Client: The target is a C40 family peptidase from Mycobacterium.

Target sequence: MPPGRGGQAVQAALSKLGRPYVWGAKGPSAFDCSGLTGWAWRQAGVQLGPDTYTQVNQGVAVPPGEVRAGDLIFPKASYDGRGPGHVMLAISSTQVVHAPQTGDVVRIAPMPPGFIARRPVAT

Starting nanobody: EVKLVESGGGLVQPGGSLRLSCAASGFTVSTYYMAWYRQTPGKQRDLVADIHPDGEIAYGDSVKGRFTISRDNTKNTVYLQMNSLKPEDTAVYYCTAIDINTANFEGVKRSWGQGTQVTVSS

The predicted pose of the binder on its target:
């Protein structure tokens, strides 16, 4: 019984826990924030854009109370004049997995307090 | 019930060695993501070393080449061998376990041990 596409993306991302953050990296051995989300969704058969500024416009908008596994989470605190500077992958309504920054690794974290959420879809 | 018990911490001089153990019960260590994290006051827990069910291992940059993670499936225990210890390695070390199989997934349940103190001081 295969998981849904969002569940497949989360499973893929979790298989990369502890891999290093490297700016510009897109897997499979190292990732930046959008590289991890892009790589994870590609394992589920969905292609995402190369950066946070593209990914924030993909799929459908998700109200914060309806977040589920695989949704892209863009913390409001990461926004700059162009859009979000960071992206995370929802594991559940309360947890994310992400590649945070140089010097760190792919890790699980609490859902940020303020965010924009997008659900990738095949169209 | 998933349970993790760390041991092997203590006071050691710079350049010394310690071996941490994480004894697990309630699951088989080879089927879970197992990792050592460490925490200093006021900071988040940082990855030290991990081992995936398929045997892939990663280390934090600051410990690479000095620390070694290993898994003994017959004792259901994960180890952290720490060599060439530096004062900067002083922290509480935590073992953590996650079932990353999405067939059981409704959010991941992460288990932590109680932690073991490592102090590197002259």
């Amino acid at each position: 019984m295969p998981p849904g596409r969002g569940g497949q993306a989360v499973q893929a991302a979790l298989s990369k826990l502890g891999r290093p953050y490297v700016w510009g990296a897109k897997g499979p051995s190292a990732f930046d924030c959008s590289g991890l989300t892009g790589w994870a969704w590609r394992q589920a058969g969905v292609q995402l854009g190369p950066d946070t500024y593209t990914q924030v416009n993909q799929g459908v908008a998700v109200p914060p109370g309806e977040v589920r596994a695989g949704d892209l989470i863009f913390p409001k605190a990461s926004y700059d004049g162009r859009g979000p500077g960071h992206v995370m992958l929802a594991i559940s309504s309360t947890q994310v997995v992400h590649a945070p920054q140089t010097g760190d690794v792919v890790r699980i974290a609490p859902m940020p307090p303020g965010f924009i959420a997008r659900r990738p879809v095949a169209t | 019930e998933v349970k993790l018990v760390e041991s092997g911490g203590g006071l050691v001089q710079p350049g010394g060695s310690l071996r941490l153990s994480c004894a697990a019960s309630g699951f088989t260590v080879s089927t879970y993501y197992m990792a050592w994290y460490r925490q200093t006051p006021g900071k988040q827990r940082d990855l030290v070393a991990d081992i995936h069910p398929d045997g892939e291992i990663a280390y934090g940059d600051s410990v690479k080449g000095r620390f070694t993670i290993s898994r003994d499936n017959t004792k259901n225990t994960v180890y952290l061998q720490m060599n060439s210890l530096k004062p900067e390695d002083t922290a509480v070390y935590y073992c953590t376990a996650i079932d990353i199989n999405t067939a059981n997934f409704e959010g991941v349940k992460r288990s932590w041990g109680q932690g073991t103190q490592v102090t590197v001081s002259s």

Consultant: All structures and binding effects here are model predictions, not experimental findings.

Client: The nanobody's D50 forms a salt bridge with target R19, while its V108 rests on target I91 and makes a backbone hydrogen bond to target Q95. Does D50P with V108D cost us any binding?

Consultant: Yes, the predicted loss is large, so the starting design stays the reference, our running best. No reliable pose emerges. Proline removes the charge pairing and aspartate puts charge against a hydrophobic patch; either could be responsible.

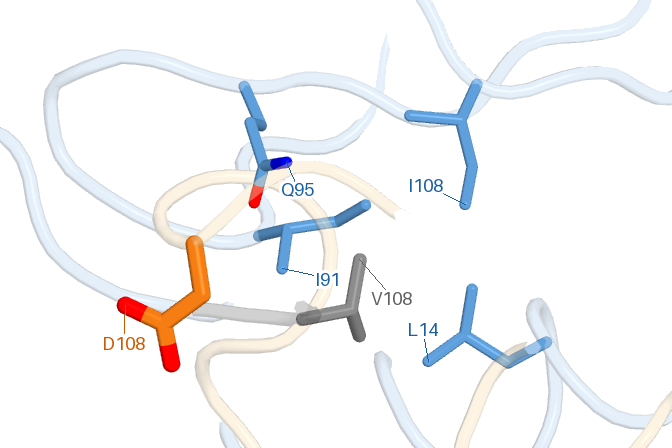
V108D overlaid on the earlier pose near target I91 and Q95, with the old side chain gray, the new orange and target residues blue. The close-ups each come from a single predicted structure, whose polar contacts are dashed; the text goes by what most predictions agree on, which may be fewer bonds.

Client: G107 grazes target I91, S92 and Q95. Good or bad for binding: G107D with D50Y, again replacing target R19's partner?

Consultant: Very bad, by prediction. The complex is too uncertain to read contacts from, though the missing salt bridge is one plausible cause.

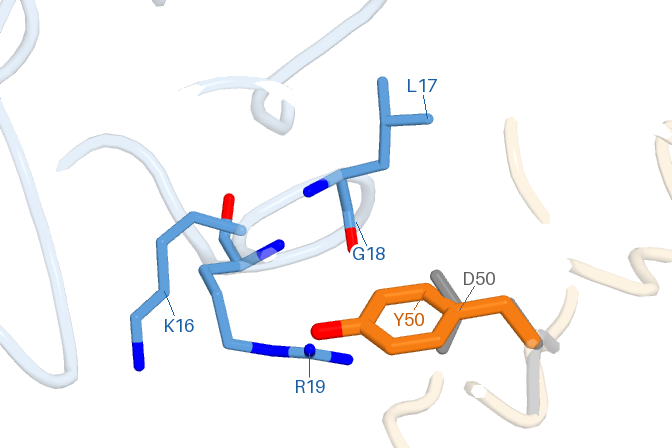
D50Y overlaid on the earlier pose, near target L17 and R19.

Client: Y33 lies against target L17. Should I expect Y33I to leave binding intact, or change it?

Consultant: Expect a change, much for the worse, with no dependable pose. Isoleucine is hydrophobic too, so tyrosine's reach or flat ring probably matters.

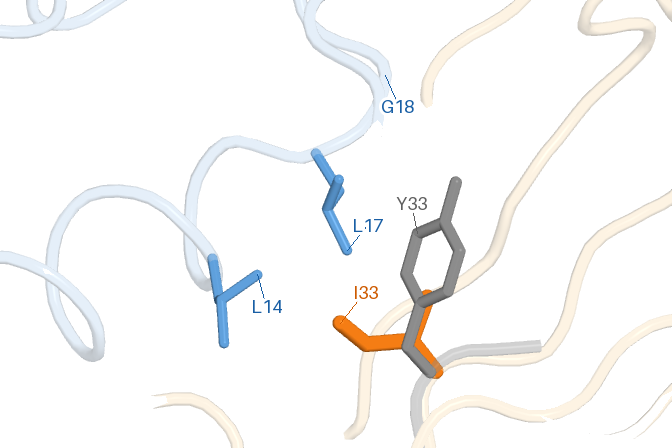
Y33I superimposed on the earlier pose, beside target L17.

Client: I98 brushes target L17 and I108, and R110 brushes the latter too. How does the I98V, R110M mutant stack up against the reference?

Consultant: Ahead in predicted binding, so it becomes the reference. Both new residues settle against target I108, and the nanobody's F105 gains target P3, G7 and A69. Compact valine and uncharged methionine may fit this hydrophobic surface better, but their contributions can't be separated.

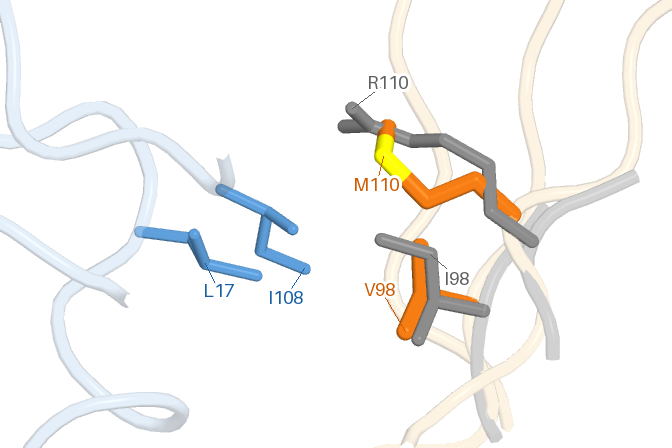
I98V and R110M with target L17 and I108.

Client: G107 skims the target near S92, and V108 contacts target I91 and Q95. Briefly, what is the expected effect of G107Y with V108N?

Consultant: Expected to diminish binding greatly. No trustworthy pose results. Polar asparagine may suit target I91 poorly, though the tyrosine could contribute.

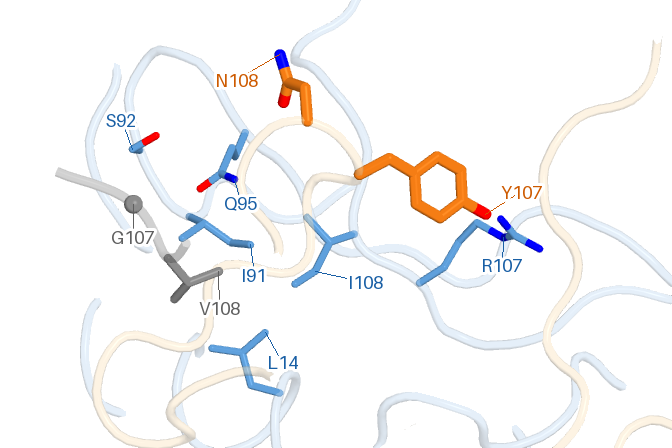
G107Y and V108N overlaid on the earlier pose, near target I91, S92 and Q95.

Client: H52 touches target S15 and L17, hydrogen bonding to the target's L17 backbone and R19. Does H52D, with V108F beside target I91, cost us binding?

Consultant: Yes, a great deal in the model, which cannot place the nanobody reliably. Aspartate may fail to reproduce histidine's hydrogen bonds, or phenylalanine may be too bulky.

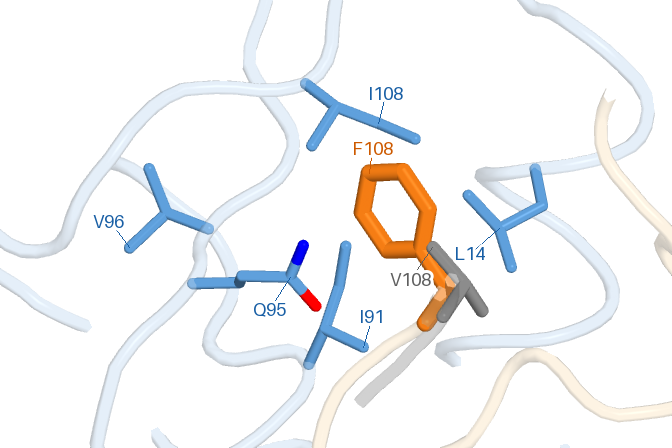
V108F superimposed on the earlier pose, near target L14 and I91.

Client: I100 sits against target L14, and Y33 against target L17. Good or bad: Y33I with I100W?

Consultant: Bad, with far weaker predicted binding and no credible pose. Y33I is damaging alone, so this says little about tryptophan.

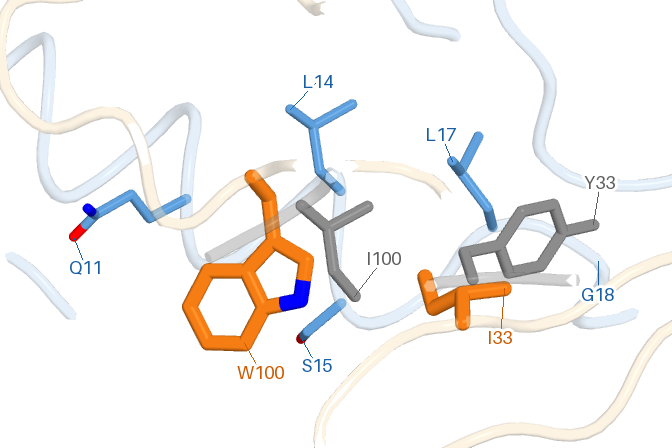
I100W and Y33I with target L14, S15 and L17.

Client: M110 leans on target I108, and H52 bonds to target L17 and R19. Should H52M with M110E leave binding intact, or change it?

Consultant: Change it, sharply for the worse, the model says. Contacts are unresolved. Methionine lacks histidine's hydrogen-bonding nitrogens, and glutamate brings charge to a hydrophobic contact; both could hurt.

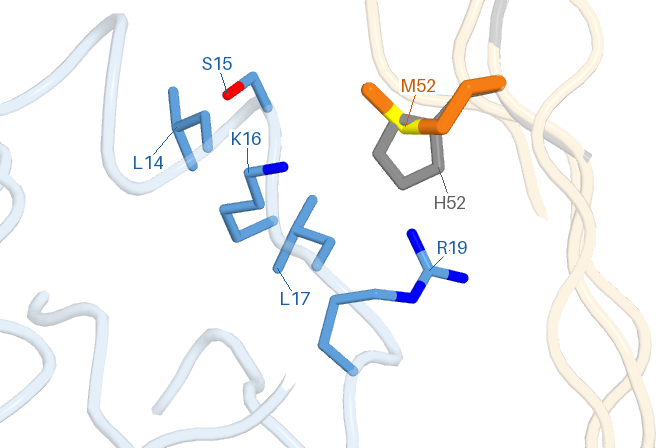
H52M overlaid on the earlier pose, near target S15, L17 and R19.

Client: F105 covers target P3, G7 and A69, while V108 meets target I91 and Q95. How does F105K with V108I compare with the reference?

Consultant: Behind it in predicted binding. The isoleucine keeps valine's contacts and adds target L14, whereas K105 finds no lasting partner. That suggests the lost ring is the cause, without isolating it.

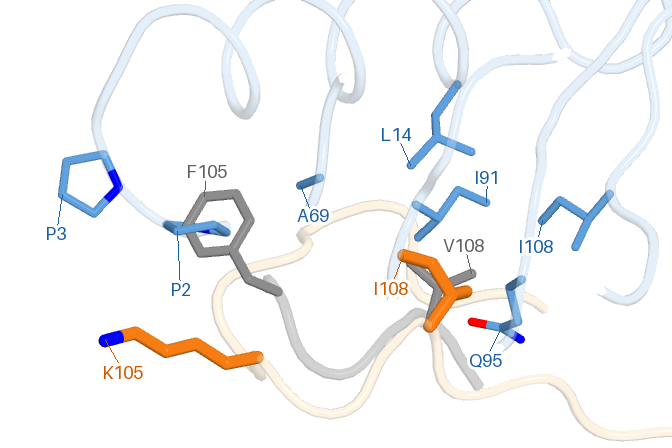
V108I and F105K with target P3, L14, A69 and I91.

Client: What is the expected effect of F105H, replacing that same ring, with G107W, where glycine skims target I91, S92 and Q95?

Consultant: Expected to diminish binding. H105 holds no stable contact, and W107 only brushes target S92 and Q95. Histidine may be too polar for phenylalanine's patch.

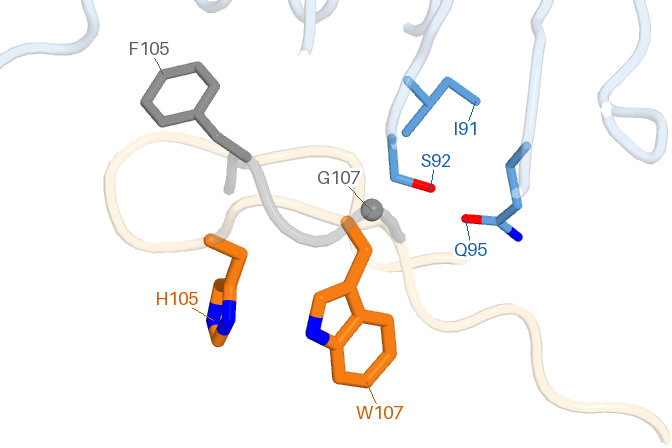
F105H and G107W near target I91, S92 and Q95, with the old binder overlaid on the new pose.

Client: I100 contacts target L14, and G107 lies lightly against target I91, S92 and Q95. Does I100F with G107H cost us anything?

Consultant: No, it gains predicted binding and becomes the reference. F100 reaches target L14 and S15, while H107 has no persistent contact. V98 adds target L17, F105 gains target I91 but loses target P3, and V108 loses its backbone hydrogen bond. This mutant alone can't show which swap helps.

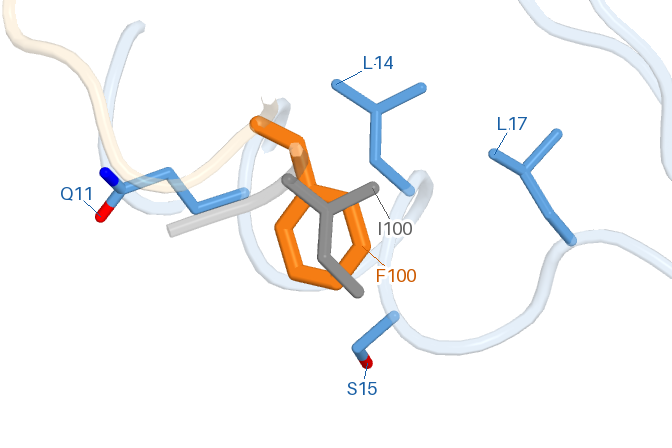
I100F with target L14 and S15.

Client: F105 now nestles among target G7, V10, Q11, A69 and I91. Good or bad: F105N?

Consultant: Bad, by a wide predicted margin. N105 merely grazes that patch, and V98 loses target L17. A small polar amide probably cannot fill the space the ring occupies.

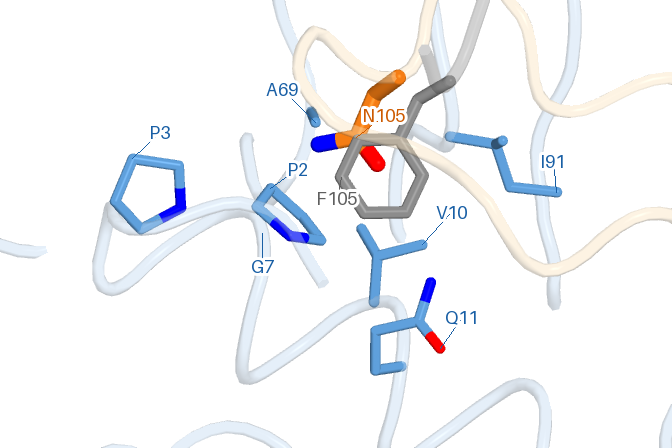
F105N with target G7, V10, A69 and I91.

Client: V98 touches target L17 and I108. Should I expect V98K, with F105T at the patch around target V10, to leave binding intact?

Consultant: No, expect it to be far worse. Without a settled pose, I can only infer that adding charge and removing the ring spoil hydrophobic packing.

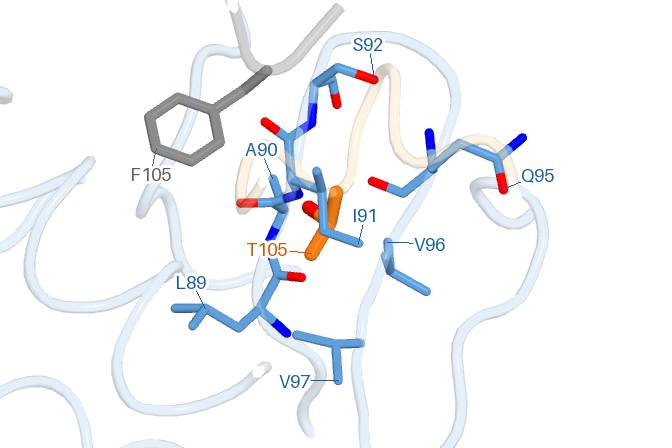
F105T overlaid on the earlier pose, near target I91, S92 and Q95.

Client: How does V98T alone, at that contact with target L17 and I108, stack up against the reference?

Consultant: Far behind, as modelled. T98 loses target L17 and scarcely reaches target I108, although V108 regains its bond to target Q95. Threonine is about valine's size, so polarity is the likely problem.

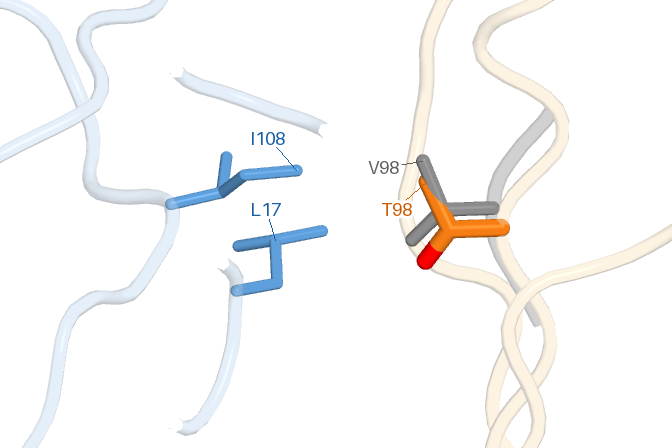
V98T with target L17 and I108.

Client: H52 meets target S15 and L17, bonding to the latter's backbone, and V108 rests on target I91. What is the expected effect of H52T with V108N?

Consultant: Expected to diminish binding severely, with no clear pose. Threonine may be too short for that bond, and asparagine too polar for its surroundings.

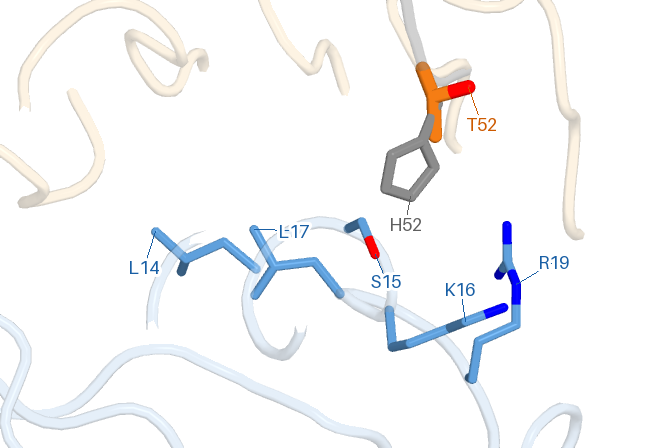
H52T superimposed on the earlier pose, near target S15 and L17.

Client: F100 lies against target L14 and S15. Does swapping back, F100I, cost us binding?

Consultant: No, predicted binding improves, making this the reference. I100 touches only target L14, but T102 gains a backbone hydrogen bond to target Q11, and F105 recovers target P3. The smaller residue may let the CDR3 loop seat better. This also points to G107H as the helpful half of the earlier pair, though its contacts don't explain why.

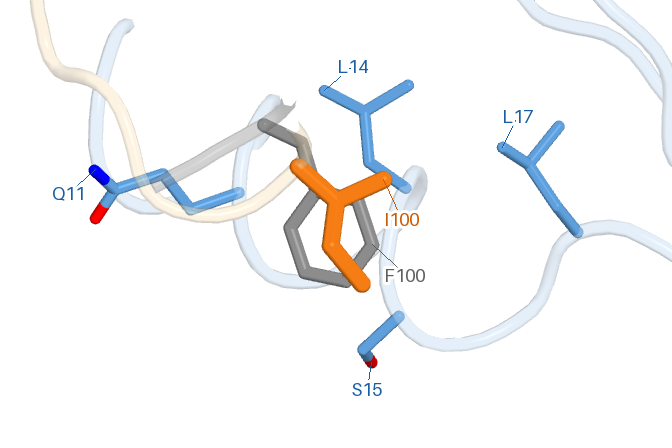
F100I with target Q11, L14 and S15.

Client: Which design ranks highest overall, and what does this target want?

Consultant: The one carrying I98V, G107H and R110M, predicted to bind far better than the start, with a confidently modelled interface: EVKLVESGGGLVQPGGSLRLSCAASGFTVSTYYMAWYRQTPGKQRDLVADIHPDGEIAYGDSVKGRFTISRDNTKNTVYLQMNSLKPEDTAVYYCTAVDINTANFEHVKMSWGQGTQVTVSS

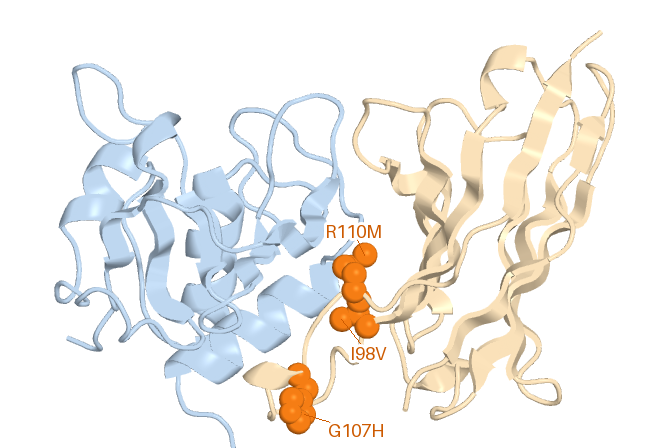
The whole final complex, with the target pale blue, the binder pale orange and side chains differing from the start as orange spheres.

The predictions favor a hydrophobic CDR3 face: valine at 98 and methionine at 110 against target I108, isoleucine rather than phenylalanine at 100 against target L14, valine at 108 against target I91, and phenylalanine at 105 in the patch around target V10 and A69. Histidine is preferred to glycine at 107.

They also favor keeping Y33 on target L17, H52 bonded to that residue's backbone, and acidic D50 paired with target R19, though the evidence for 50 and 52 comes from double swaps. Other modelled contacts remain untested, including E56 with target R19, framework R45 and D46 with target R107, and L47 with target G18 and V105.

The predictions argue against polar or charged residues at 98, 105 and probably 108, and against giving up the ring at 33.